The starting design is an 82-residue minibinder that lays its third and fourth helices across the strands and adjoining loops of its target, the ATP synthase epsilon chain from Cyanophyceae. All structures and binding effects here are model predictions, not experimental findings.

Starting binder: DKEELFNFYESVIDELEKKYAGDEKARKKLEEARKKLKEARKNPGSPDAKFKVFFVAVVIFKLSKDEKIKRKLVYLFLRFLA

Target: MTLTVQVVTPAGVVWQAIAQEVILPSTTGHLGVLSGHIPLMTFIDTGVMRVRTGQEWMAIAVMNGFAQIGADEVTVIVNGAECGNQIDRQVAQADVDAATEQVTQAESRRDRIKADQALKRAQVRLKATQET

Predicted starting complex, target first:
Amino acid sequence: MTLTVQVVTPAGVVWQAIAQEVILPSTTGHLGVLSGHIPLMTFIDTGVMRVRTGQEWMAIAVMNGFAQIGADEVTVIVNGAECGNQIDRQVAQADVDAATEQVTQAESRRDRIKADQALKRAQVRLKATQET
Amino acid sequence: DKEELFNFYESVIDELEKKYAGDEKARKKLEEARKKLKEARKNPGSPDAKFKVFFVAVVIFKLSKDEKIKRKLVYLFLRFLA
């Protein structure tokens, strides 16, 4: 009836808990996971991961990576992760504004790609503050 | 680079095999992990290599109790994906 969830980054385990439901930002779309889900490994896009513990939803901003699902376990290994309730919304909004400006100022294709990635990260962090 | 990942993962598998020599389930998992690591090393650019290396990373992560090893394992895997 439950899942064991771990979210791991190079800095260590950022979050873990027993959960009833997980929604992952898979490269193929949102992937919903309940207890009994078949084994699966999938790429994770930079996006908002959602976890339900009891009746409460929690949003986690995750950077691109990989997830393994199976045996009622969800192991997410990503380049970065932040719990939405630990992100200052005003700071996240300011980061979006700054990253948006950097996109408009990019002079090369490489700089544009880097700026777009920074903007995506900032947008996902802001989104995580807004979702329960 | 990619050789650093393969050398490090192999050395950790060697350590874990000694530590878990009396645990048949862990030994079988480590044997499977070593096989997948060798396959990925032969063709590291293949689509399958990322899945094989990830399988190995999760096996090591669950069996190791050393936080420095776990962090390096995760760092190298994410770099391998890039």

On helix 3, Phe51 and Phe54 cover the target's Met41 and Phe66, Phe61 meets its Val8 and Val13, and Lys62 forms a salt bridge with its Glu73. On helix 4, Arg71, Val74 and Leu78 line the target's loop at Pro10 and Ala11. Every mutation is made in the binder, and each mutant is compared with the reference, the best design up to that point.

Can the mutant with valine in place of Phe61 out-bind the starting design?

Prediction: Yes, it can. The ring rested on the target's Val8 and Val13, while valine only grazes Gln6, Val8 and Ile77. Elsewhere, the binder's Val58, Arg71 and Leu81 gain contacts with the target's Thr75, Gly12 and Phe43, respectively, so a smaller side chain may let the helices settle better. This mutant becomes the reference.

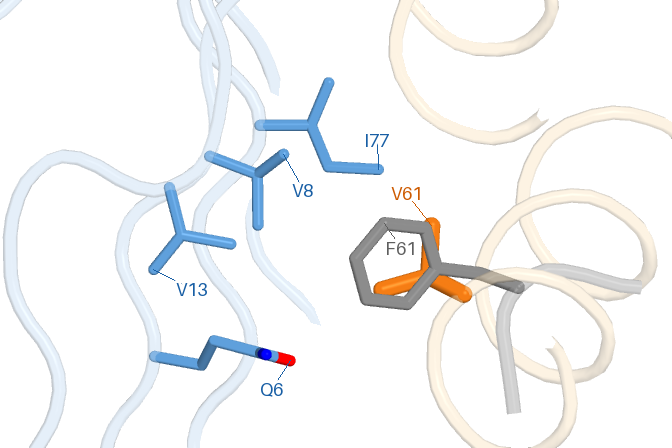
Valine in place of Phe61 near the target's Gln6, Val8, Val13 and Ile77, with the old side chain gray, the new one orange and target residues blue. Throughout, dashed lines are the polar contacts of just the one model drawn; some don't hold up in repeat predictions, and the text doesn't count them.

Is the mutant with tyrosine in place of Phe51, serine in place of Ala57 and leucine in place of Val58 a downgrade?

Prediction: Yes, a large one. In the reference, Phe51 touches the target's Met41 and Phe66, Ala57 brushes Ile77, and Val58 meets Gln68 and Thr75. The mutant cannot be placed reliably on the target, and no single mutation can be blamed.

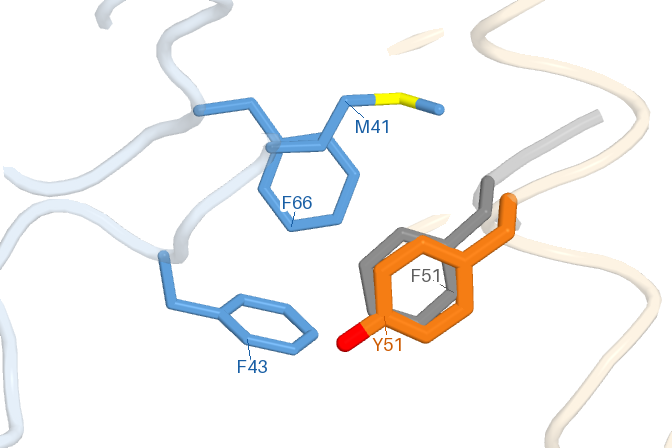
Tyrosine in place of Phe51, with the target's Met41, Phe43 and Phe66.

Is binding enhanced by glutamate in place of Leu78?

Prediction: No, it is greatly diminished. Leucine nestles among the target's Pro10, Ile77, Val78 and Asn79, and with glutamate no dependable binding arrangement emerges. Burying a charge in this largely nonpolar spot is probably costly.

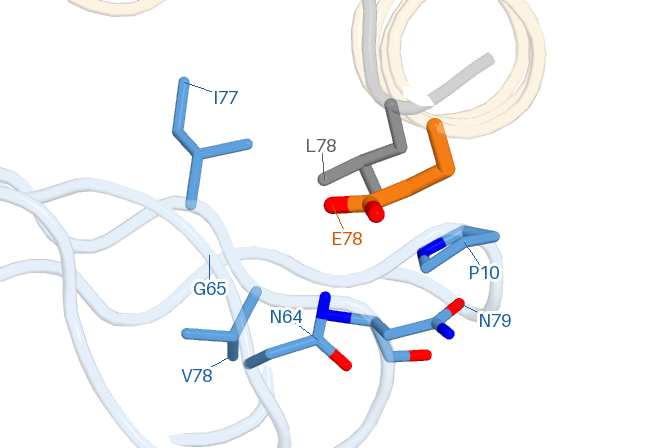
Glutamate in place of Leu78, with the target's Pro10, Ile77, Val78 and Asn79.

Would isoleucine in place of Val61 disrupt binding?

Prediction: No, binding looks undisturbed. Valine's light contacts give way to a firmer one with the target's Ile77, while the binder's Leu81 loses the target's Phe43 and Gly65. The changes may cancel, and valine stays.

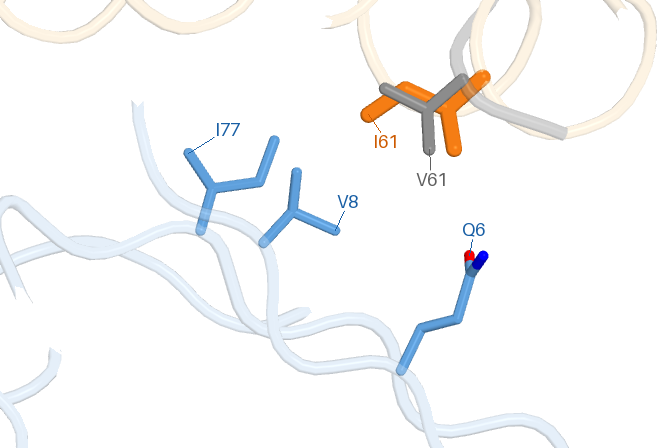
Isoleucine in place of Val61, with the target's Gln6, Val8 and Ile77.

Should we expect leucine in place of Phe51 to boost binding?

Prediction: No, expect a steep decline. The ring spanned the target's Met41 and Phe66, but leucine only skims Phe66. The binder's Leu78 and Leu81 also lose contacts, suggesting that an aromatic ring here helps seat the wider interface.

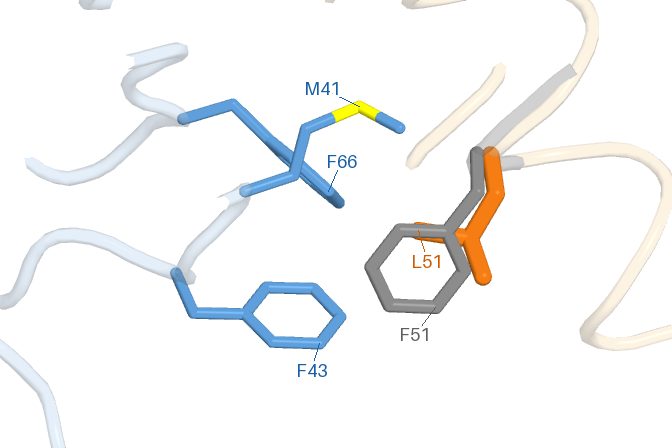
Leucine in place of Phe51, with the target's Met41, Phe43 and Phe66.

Can the mutant with glutamate in place of Lys38, asparagine in place of Phe54 and phenylalanine in place of Val61 out-bind the reference?

Prediction: No, it falls short. Position 38, on helix 2, makes no lasting target contact either way. Asn54 keeps the target's Met41 and Phe66 but gives up Ala67, Gln68 and Ile77. Phe61 returns to the target's Val8, and the contacts gained elsewhere with Val61 vanish. Undoing that mutation may contribute, though the effects cannot be separated.

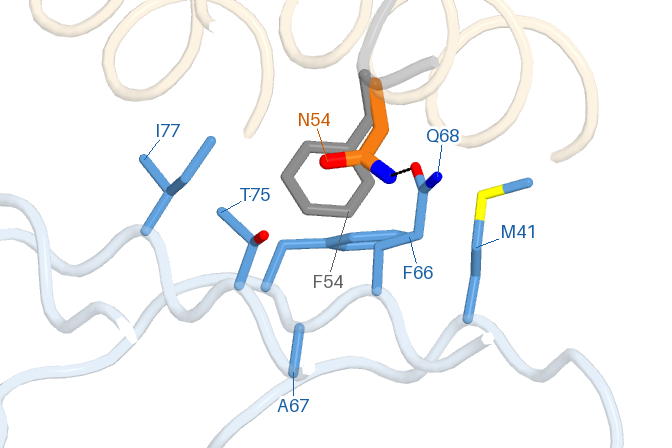
Asparagine in place of Phe54, with the target's Met41, Phe66, Ala67, Gln68 and Ile77.

Should alanine in place of Val74 be considered a downgrade?

Prediction: No, a large upgrade. Alanine keeps the target's Thr9 and Pro10 and lets go of Ile77. The binder's Lys70 gains a hydrogen bond to the target's Gln6, Glu67 reaches the target's Val13, and Tyr75 reaches its Pro10, although Leu81 leaves its Phe66. Less bulk plausibly lets helix 4 approach the loop more closely. This mutant is the new reference.

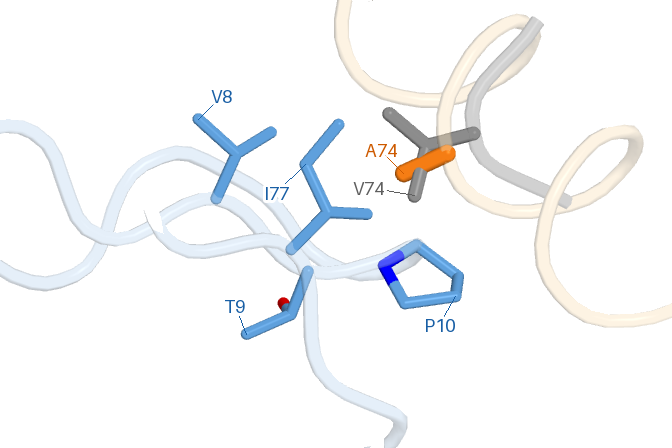
Alanine in place of Val74, with the target's Val8, Thr9, Pro10 and Ile77.

Is binding enhanced by tyrosine in place of Lys70?

Prediction: No, it is sharply diminished. The hydrogen bond to the target's Gln6 disappears, and the ring lies against the target's Val13, which the binder's Glu67 no longer touches. Nonpolar contact seems a poor substitute for lysine's flexible polar reach.

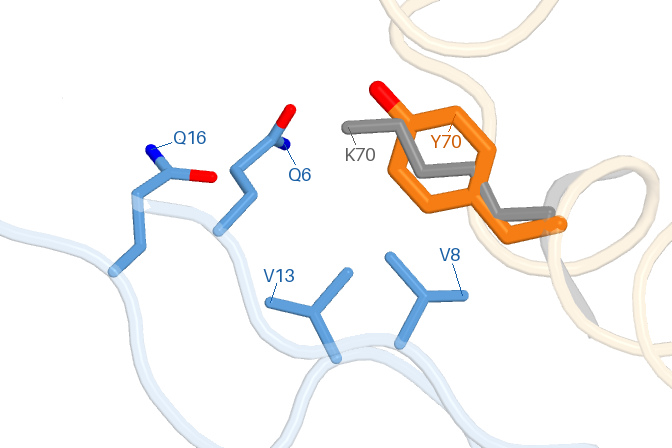
Tyrosine in place of Lys70, with the target's Gln6, Val8, Val13 and Gln16.

Would phenylalanine in place of Arg71 disrupt binding?

Prediction: Yes, severely. Arginine runs along the target's Pro10, Ala11 and Gly12, whereas the mutant finds no convincing placement. A rigid, nonpolar ring may be unable to follow this loop as a long, charged side chain does.

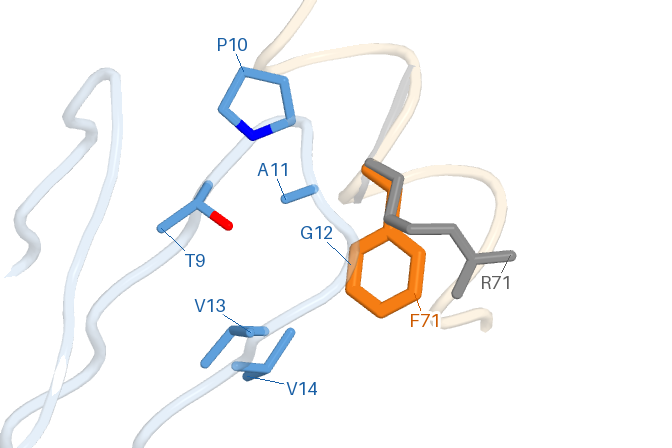
Phenylalanine in place of Arg71, with the target's stretch from Thr9 to Val14.

Should we expect a boost from tyrosine in place of Phe54, methionine in place of Arg71 and tyrosine in place of Phe77?

Prediction: No, expect a major decline. In the reference, both phenylalanines touch the target's Phe66, and Arg71 follows its loop. The mutant's position on the target is uncertain. Added hydroxyls or the lost arginine could be responsible, but none is isolated here.

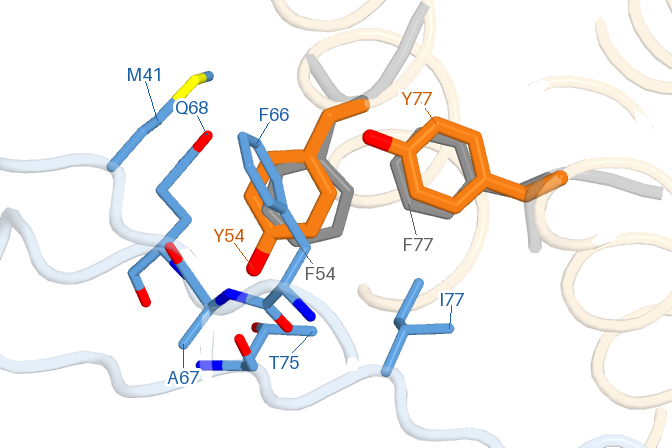
Tyrosines in place of Phe54 and Phe77, laid onto the reference's pose near the target's Met41, Phe66, Gln68 and Ile77.

Can the mutant with histidine in place of Tyr75 out-bind the reference?

Prediction: No, it ties. Either ring rests against the target's Pro10, which apparently accepts both. Tyrosine is retained.

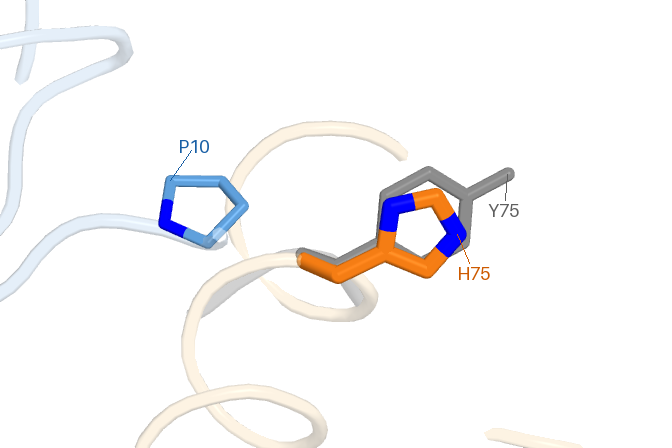
Histidine in place of Tyr75, with the target's Pro10.

Is histidine in place of Arg71 a downgrade?

Prediction: Yes, a downgrade. Histidine keeps the target's Gly12 but misses Pro10 and Ala11, and the binder's Glu67 loses the target's Val13. With phenylalanine and the methionine-containing mutant also faring poorly, arginine's combination of length and charge may be what matters.

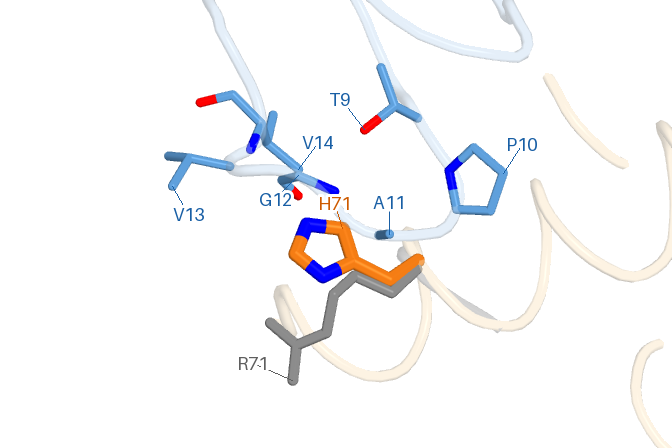
Histidine in place of Arg71, with the target's Pro10, Ala11, Gly12 and Val13.

Is binding enhanced by isoleucine in place of Phe54?

Prediction: No, it is essentially unaltered. Isoleucine keeps the target's Met41 and Phe66 but drops Ala67, Gln68 and Ile77. Neighbors on helix 3 lose contacts, while the binder's Lys70 and Phe77 gain the target's Val13 and Ile77, respectively. The ring appears dispensable despite its broad footprint, though the reference is unchanged.

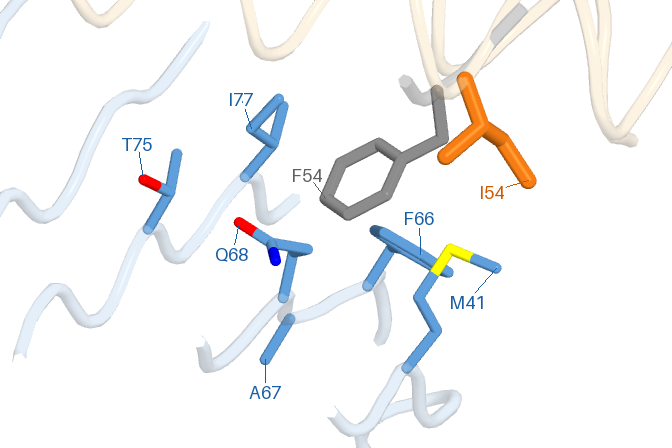
Isoleucine in place of Phe54, with the target's Met41, Phe66, Ala67, Gln68 and Ile77.

Would tyrosine in place of Phe51, glycine in place of Phe54 and serine in place of Val58 disrupt binding?

Prediction: No, they enhance it. Tyr51 keeps the target's Met41 and trades Phe66 for Phe43, Gly54 just brushes Phe66, and Ser58 retains Gln68 and Thr75. The binder's Val61 now presses on the target's Gln6, while Lys62 and Glu67 gain hydrogen bonds to the target's Gln68 and Val13 backbone, respectively. Less bulk may let helix 3 sit closer. Tyr51 fared badly alongside Phe54, Ser57 and Leu58, so context probably matters, and the credit belongs to the set. All three mutations enter the reference.

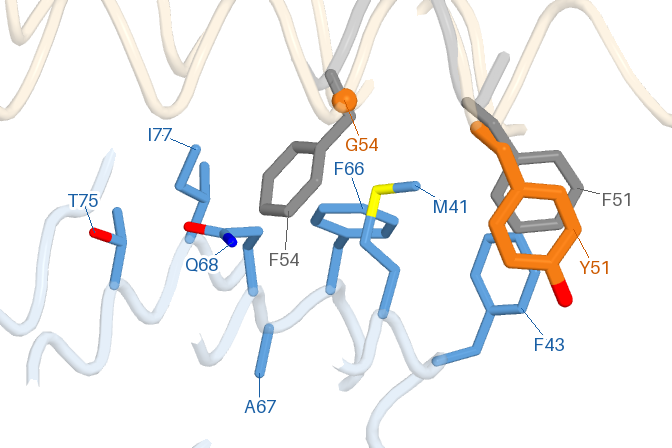
Glycine in place of Phe54 and tyrosine in place of Phe51, with the target's Met41, Phe43, Phe66 and Gln68.

Should we expect isoleucine in place of Leu78 to boost binding?

Prediction: No, expect no change. Isoleucine holds the target's Val78 and Asn79 but loses Pro10 and Ile77, and the binder's Leu81 shifts from the target's Phe43 to Gly65. Given the glutamate result, nonpolar character seems to matter more than exact shape. Leucine stays.

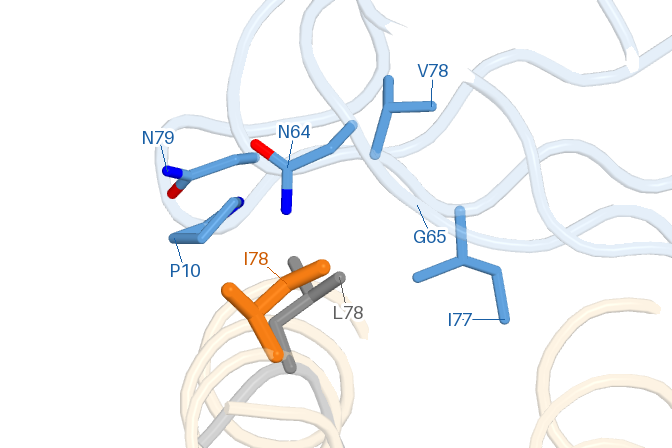
Isoleucine in place of Leu78, with the target's Pro10, Ile77, Val78 and Asn79.

Can the mutant with methionine in place of Phe55 out-bind the reference?

Prediction: No, the two are level. Both side chains make only glancing contact with the target's Met41 and Phe66, so probably little depends on the choice. Phenylalanine remains.

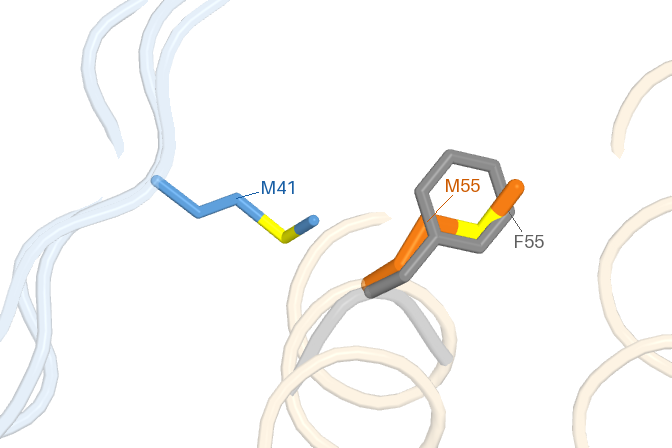
Methionine in place of Phe55, with the target's Met41.

The best design overall carries Tyr51, Gly54, Ser58, Val61 and Ala74. It is predicted to bind far better than the start, with a confidently modelled interface.

Final binder: DKEELFNFYESVIDELEKKYAGDEKARKKLEEARKKLKEARKNPGSPDAKYKVGFVASVIVKLSKDEKIKRKLAYLFLRFLA

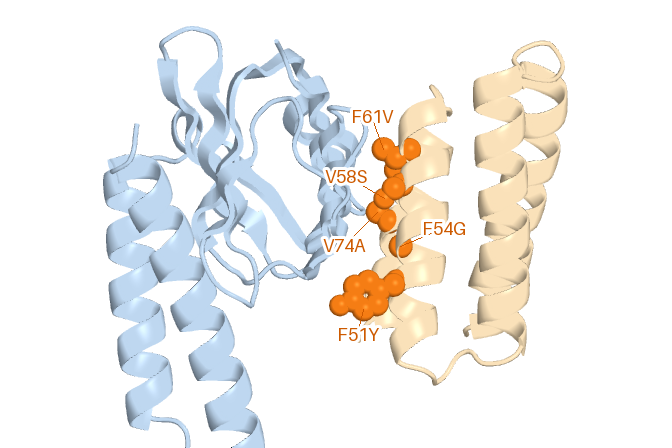
The final complex, with the target pale blue, the binder pale orange and side chains that differ from the start as orange spheres.

For this target, the predictions favor small side chains where the helices cross its surface: alanine at binder position 74 against the target's Thr9 and Pro10, and valine or isoleucine at 61 near its Val8. They favor an aromatic ring at 51 over the target's Met41, with tyrosine succeeding in the company of Gly54 and Ser58, and leucine or isoleucine at 78 beside the target's Val78 and Asn79.

Long, charged binder residues complete the modelled interface: Arg71 follows the target's Pro10 to Gly12 loop, Lys70 bonds to its Gln6, Lys62 to its Gln68 and Glu73, and Glu67 to its Val13 backbone. Binder positions 55 and 75 tolerate the substitutions tried. The predictions argue against rings at 61, 70 and 71, the extra bulk of valine at 74, leucine at 51 and a negative charge at 78.